The target is a phage antirepressor KilAC domain-containing protein from Eubacteriales.

Target sequence: MNQIASSKNSLLVREVAKVISKSNGIIIGEKRLYEKLRVWGLVFKNSTEPKQFAVEKGYLETVEGTRETSTGVFTYRTTRVTGKGQEYILKRLLKEEEEQLSMLS

Starting nanobody, numbered sequentially along the chain: QVQLVESGGGLVQAGDSLRLSCAASGRTDGTNIMAWFRQAPGKEREFVAAIRSITDITYYADSVRGRFTISKDNAKNTVNLRMNSLKSEDTAIYYCAALRPTDDDDDGYKIEIIYWGQGTQVTVSS

A model of the two together, with the target as the first chain:
Amino acid sequence: MNQIASSKNSLLVREVAKVISKSNGIIIGEKRLYEKLRVWGLVFKNSTEPKQFAVEKGYLETVEGTRETSTGVFTYRTTRVTGKGQEYILKRLLKEEEEQLSMLS
Amino acid sequence: QVQLVESGGGLVQAGDSLRLSCAASGRTDGTNIMAWFRQAPGKEREFVAAIRSITDITYYADSVRGRFTISKDNAKNTVNLRMNSLKSEDTAIYYCAALRPTDDDDDGYKIEIIYWGQGTQVTVSS
Repeated sequence: MNQIASSKNSLLVREVAKVISKSNGIIIGEKRLYEKLRVWGLVFKNSTEPKQFAVEKGYLETVEGTRETSTGVFTYRTTRVTGKGQEYILKRLLKEEEEQLSMLS
Repeated sequence: QVQLVESGGGLVQAGDSLRLSCAASGRTDGTNIMAWFRQAPGKEREFVAAIRSITDITYYADSVRGRFTISKDNAKNTVNLRMNSLKSEDTAIYYCAALRPTDDDDDGYKIEIIYWGQGTQVTVSS
């Protein structure tokens, strides 16, 4: 199982981590990928919320939803990675891998 | 456990081409990157080229980019380094290596060298 395409081009960050690991052999989990998104300035610190730059560049998007319970209506927001964002993430990860390889001895 | 055996080294003249091969045997254990390193006399071992075992993604040190080509033959379980336009500064012992990328909770993403071959000498005379 290589990818999830129910919303066509966008994936959850967790799904991107799985796709990258499976198809490229770069071992990275959801937690580590979010940490990189924060370091790269695409997501706010201590958050899963995309920064405006990432949304404007078309890398990340937020999907809103509501959930009704017996005690009220809850609003939630889910971060998704666009096709352009997936390509950007892969490119950044490969560049970092190249840098690590160059420093090995 | 994986065993790596290099071959194809020798003495050549500057401008010549040479092809190194690395045969891998044994069980894989998450070593998803195969690489060539080299060590010239009196110098530290340095990265030359790498290729991922699942895809055709390749990496090259700047000193060899455009002259060397790394490739793999999955049927023979070999990794090859074609070296063109050799220079005297390419003289070194060339080592094949198997590398394992990991994502450690404490240290983050790392690439570890897990297995080394014994090396093959390449000497380029002027």

All structures and outcomes below are computed predictions that have not been checked by measurement.

## Step 1: Y59→L

With Y59→L in CDR2, the modelled interface deteriorates sharply. The binder's Y59 lies against target L94, E97, E98 and L101 and hydrogen-bonds to E97. Leucine lacks both the broad ring and the hydroxyl, which may be why no reliable complex emerges. The starting design remains the current lead.

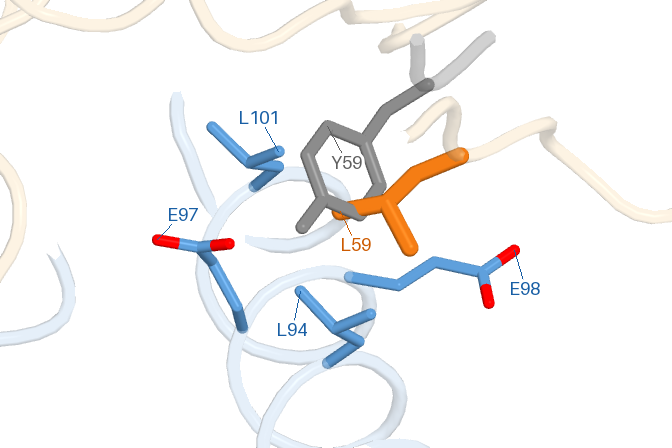
Y59→L beside target L94, E97, E98 and L101, with the old side chain gray, the new one orange and target residues blue. Each close-up shows one of several predicted models, with close polar atoms joined by dashes; the text counts only contacts that most of the models share.

## Step 2: D105→N

The CDR3 substitution D105→N is disfavored by the calculation. The backbone of D105 hydrogen-bonds to target R32, whereas asparagine only grazes that residue. The negative charge may help hold the loop near the arginine.

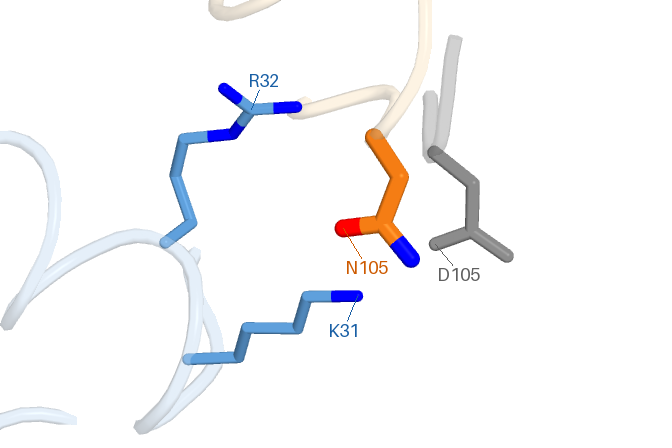
D105→N with target K31 and R32.

## Step 3: Y59→P/D105→S

Combining Y59→P/D105→S is strongly disfavored. The binder gives up the tyrosine's ring and hydroxyl along with the charge near target R32, and the model cannot place it with confidence. Proline could also distort the strand, but the substitutions cannot be judged separately.

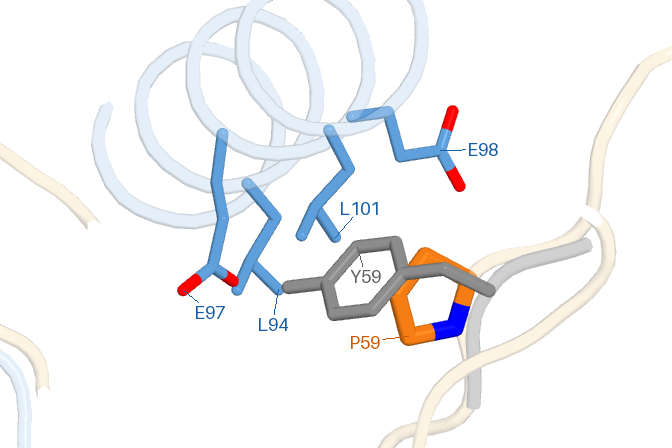
Y59→P with target L94, E97, E98 and L101.

## Step 4: A50→W

A50→W in CDR2 brings a large deterioration. Alanine makes only glancing contact with target L101, and with tryptophan the placement becomes uncertain. The space probably cannot hold so large a ring.

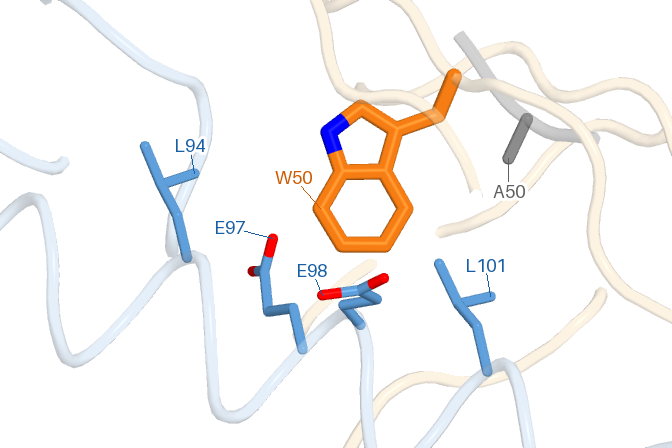
A50→W with target L94, E97, E98 and L101.

## Step 5: R52→S/Y59→H

The calculation strongly disfavors R52→S/Y59→H. In CDR2, R52 forms a salt bridge with target E97, hydrogen-bonds to the backbone of N24 and G25, and rests on I26. Serine is too short to span these sites, and histidine changes another partner of E97. Either could account for the lack of a credible complex.

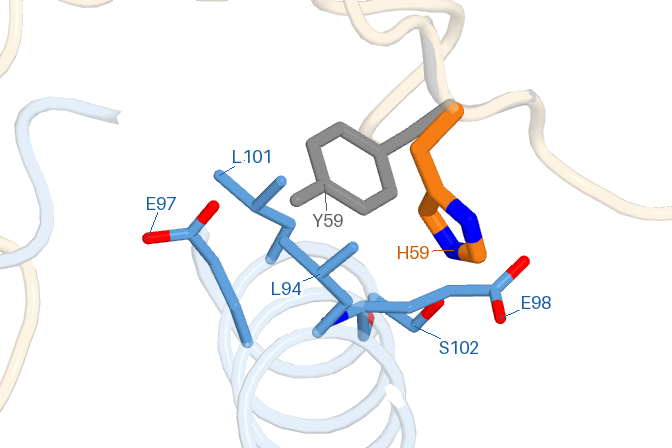
Y59→H, laid onto the earlier design's pose, with target L94, E97, E98 and L101.

## Step 6: L99→G/D104→L

After L99→G/D104→L in CDR3, the modelled interface deteriorates greatly. Binder L99 only brushes target L101 and L104, while the backbone of D104 bonds to target R32. The variant has no dependable placement. Added flexibility from glycine or the loss of charge might unsettle the loop.

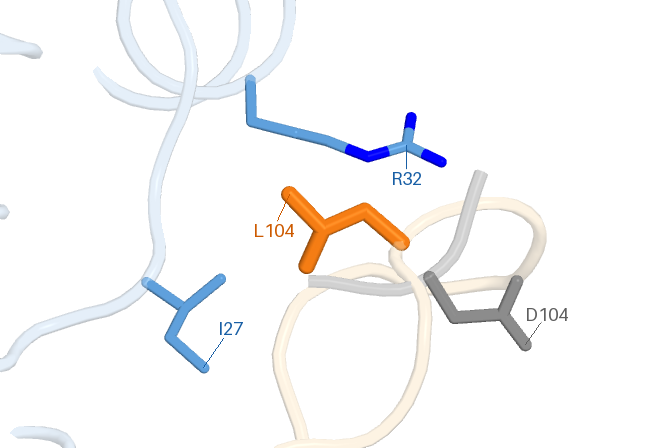
D104→L with target I27 and R32.

## Step 7: Y59→R

Y59→R is heavily disfavored. Arginine might seem a natural partner for target E97 and E98, yet no convincing complex forms in the model. Opposite charge apparently cannot replace the tyrosine's fit between these glutamates and the neighboring leucines.

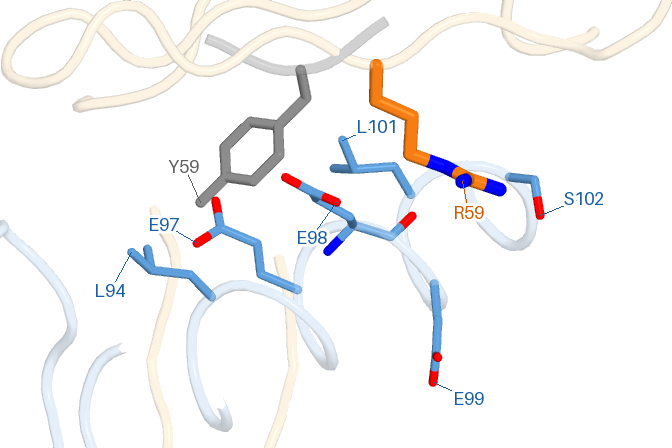
Y59→R with target L94, E97, E98 and L101.

## Step 8: I111→Q

The modelled interface deteriorates with I111→Q in CDR3. Isoleucine sits against target E97, L101 and L104, but glutamine keeps no lasting contact. Binder I33 gains packing on E97, while the D103 salt bridge to target R32, the Y109 bond to E97 and the I113 contact with L104 disappear. A hydrophobic side chain here seems to steady much of the loop.

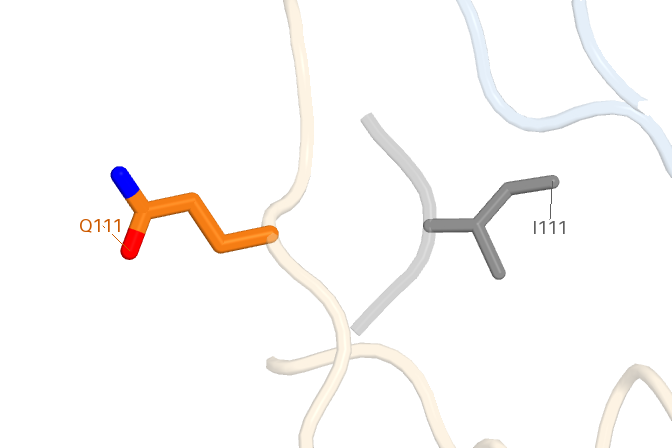
I111→Q, with the old binder laid onto the new pose and no target residue close enough to draw.

## Step 9: Y109→F

Y109→F, also in CDR3, is disfavored. Phenylalanine keeps the packing and backbone bond to target Q100 and leans on E97, but loses the hydrogen bond to E97 and the contact with I26. A ring here seems to be worth less without its hydroxyl.

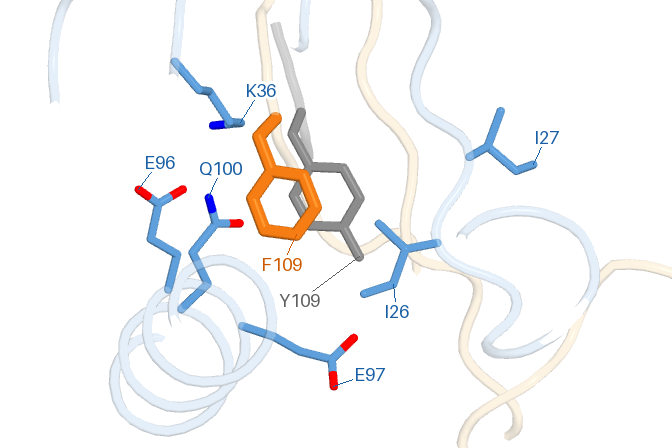
Y109→F with target I26, E97 and Q100.

## Step 10: D107→N

D107→N leaves the modelled interface essentially unchanged. Neither residue at this CDR3 position holds a contact with the target, so the charge appears dispensable. The substitution is not kept.

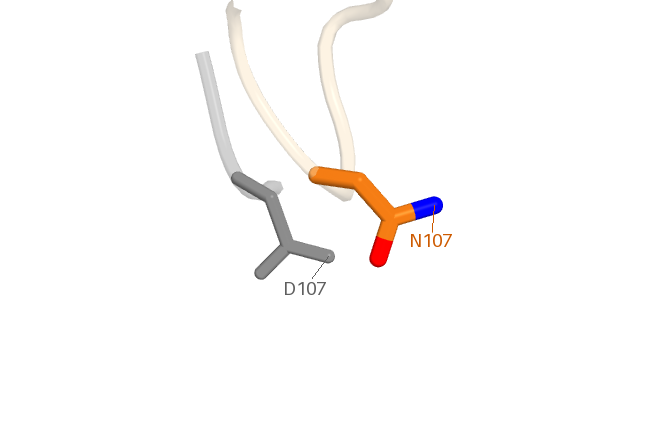
D107→N, with no target residue close enough to draw.

## Step 11: I57→D

The calculation disfavors I57→D in CDR2. Isoleucine packs against target L94, whereas aspartate only skims L94 and N24. Binder N32 gains a bond to the backbone of target G25, but Y59 loses its packing on E97. A short, charged side chain is probably a poor cover for the leucine.

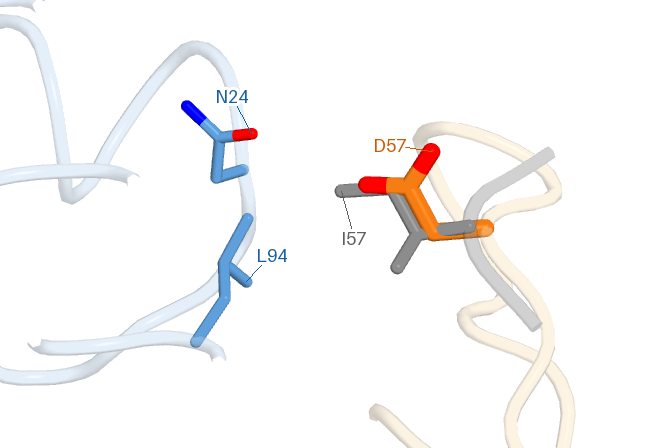
I57→D with target N24 and L94.

## Step 12: R52→A

R52→A causes a steep deterioration. Alanine can neither pair with target E97 nor reach the backbone of N24 and G25, and the binder's placement becomes unreliable. Made alone, this substitution suggests that the arginine is an anchor linking two parts of the target.

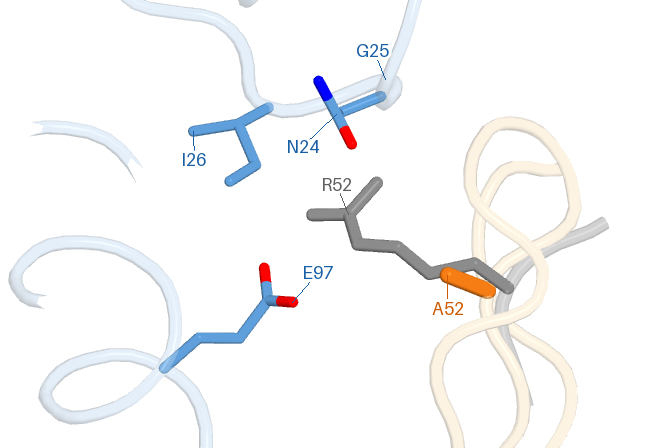
R52→A, laid onto the earlier design's pose, with target N24, G25, I26 and E97.

## Step 13: Y109→L

With Y109→L, the modelled interface improves. Leucine gives up tyrosine's bond to target E97 and its packing on I26 and Q100, but keeps the backbone bond to Q100 and settles against I28, R32 and K36. Phenylalanine also lacked the hydroxyl, so the gain probably comes from leucine's smaller, branched shape. This variant becomes the current lead.

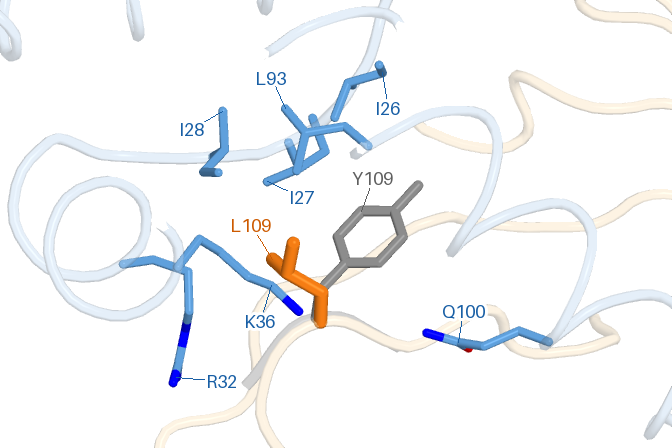
Y109→L with target I26, I28, R32, K36 and Q100.

## Step 14: Y59→Q/D104→T

Y59→Q/D104→T is strongly disfavored relative to the current lead. Glutamine touches target E98 and L101 and bonds to the backbone of L94, but abandons E97. Threonine preserves the backbone bond to target R32. Binder Y60 gains a backbone bond to E98, while R52 loses its bond to G25 and L109 its packing on R32. Losing the tyrosine is a plausible cause, though threonine may contribute.

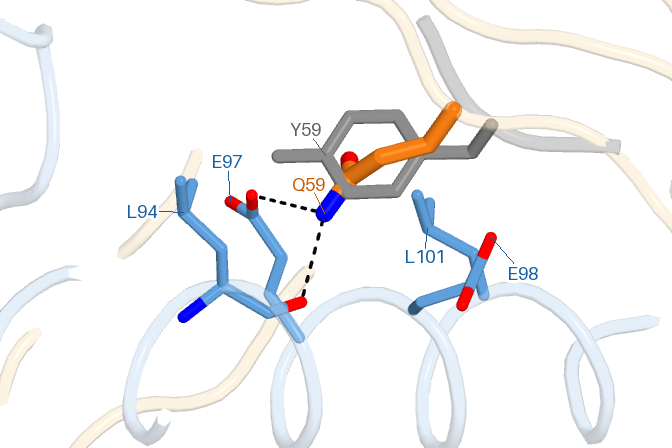
Y59→Q with target L94, E97, E98 and L101.

## Step 15: P101→S

The calculation favors P101→S in CDR3. Proline lies only loosely near target G25, I27 and E97, whereas serine hydrogen-bonds to E97. The loop also shifts: binder T102 packs on I27, and D103 pairs backbones with I27 and touches I28. In exchange, D104 loses its bond to target R32, and L109 leaves I28 and R32. Both the new hydroxyl and a freer backbone may help, and serine joins the current lead.

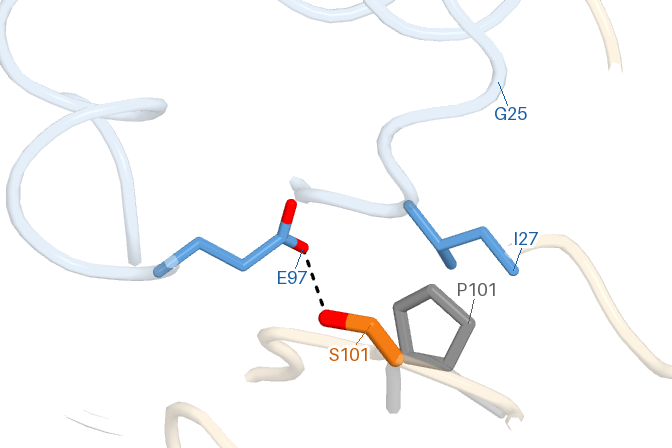
P101→S with target G25, I27 and E97.

## Step 16: D103→Y/D106→S

The modelled interface improves with D103→Y/D106→S in CDR3. D103 forms salt bridges with target R32 and K36 but sits close to the like-charged E96. Tyrosine instead packs on I26, I28, K36 and L93, bonds to the backbone of L93 and retains the backbone pairing with I27. D106 has no steady contact, and serine scarcely reaches R32.

Binder D104 now pairs backbones with target I27 and packs on I27 and I28, while D105 lets go of K31 and R32. The contacts suggest a benefit from filling a hydrophobic patch and relieving repulsion, although neither substitution is tested alone. Both pass into the current lead.

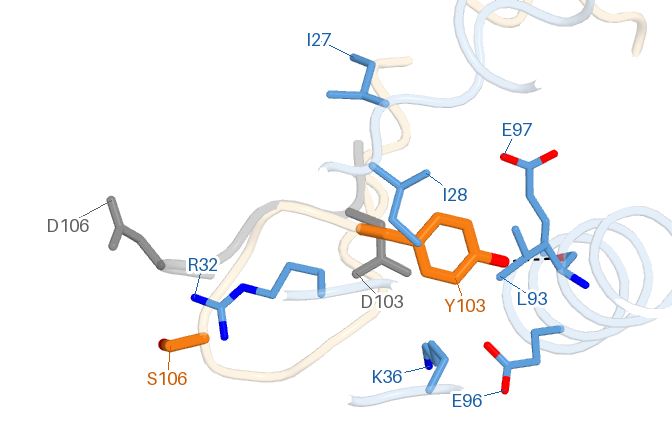
D103→Y/D106→S with target I27, I28, R32, K36, L93 and E96.

## Step 17: E112→T

E112→T makes no appreciable difference to the calculation. This CDR3 position stays clear of the target with either side chain, and the current lead keeps its glutamate.

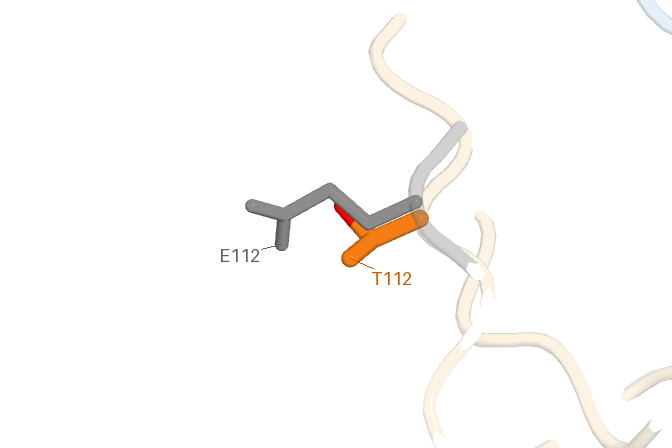
E112→T, with no target residue close enough to draw.

## Step 18: L109→F

Under L109→F, the modelled interface deteriorates. Leucine now rests on target E96, E97 and Q100, with its backbone bonded to Q100. Phenylalanine reaches I26 and L93 but loses Q100 altogether. Binder Y59 gains contact with L94, yet N32 and R52 lose their bonds to target G25, and I33 leaves E97. The bulkier ring may push the surrounding contacts out of place, and leucine stays.

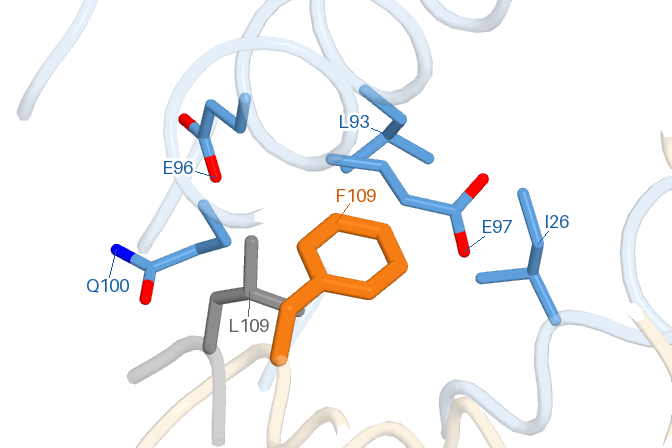
L109→F with target I26, L93, E96, E97 and Q100.

## Step 19: I54→K

I54→K in CDR2 leaves the modelled interface about as good as before. Lysine keeps isoleucine's packing on target N24 and adds a bond to the backbone of K22. The contacts do not explain why this brings no gain, and it is not carried forward.

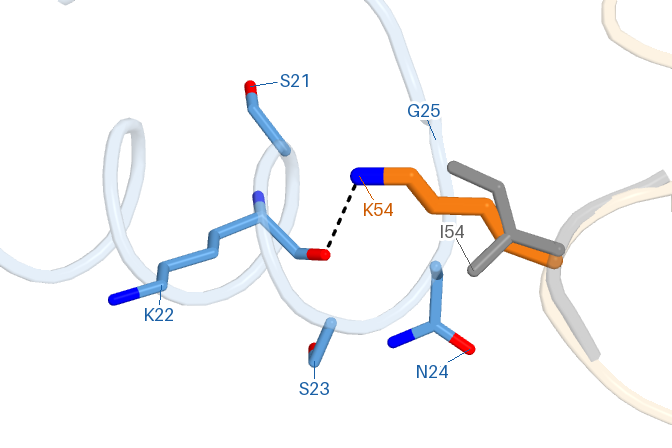
I54→K with target K22 and N24.

## What the target wants from a binder

The best design carries P101→S/D103→Y/D106→S/Y109→L. Its interface is confidently modelled and strongly favored over that of the starting nanobody.

Final sequence: QVQLVESGGGLVQAGDSLRLSCAASGRTDGTNIMAWFRQAPGKEREFVAAIRSITDITYYADSVRGRFTISKDNAKNTVNLRMNSLKSEDTAIYYCAALRSTYDDSDGLKIEIIYWGQGTQVTVSS

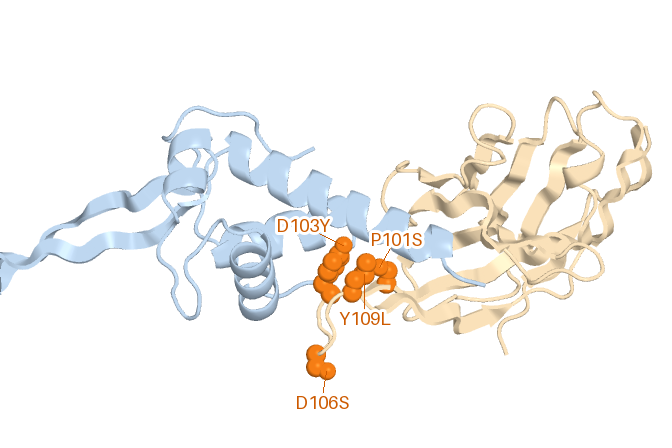
The final complex, with the target pale blue, the binder pale orange and side chains that differ from the start as orange spheres.

The predictions favor a binder that grips both the target's helix from L93 to S102 and its segment from N24 to G29. Target E97 is central, receiving a salt bridge from binder R52 and hydrogen bonds from Y59 and S101. R52 also reaches the target backbone at N24 and G25. Every variant that replaces R52 or Y59 is strongly disfavored.

Hydrophobic side chains are favored at binder positions 57 and 111, against target L94, L101 and L104. Framework F37 and F47 add packing at that end of the helix, and R65 pairs with target E98, though these go untested. In CDR3, the calculation prefers serine at 101, leucine at 109, and tyrosine at 103 (tested with serine at 106) lying over target I26, I28 and L93.

The predictions argue against a bulky residue at binder position 50, polar replacements at 57 or 111, phenylalanine at 109 and, in the starting loop, removing the charge at 105. The substitutions tried at 54, 107 and 112 make little difference.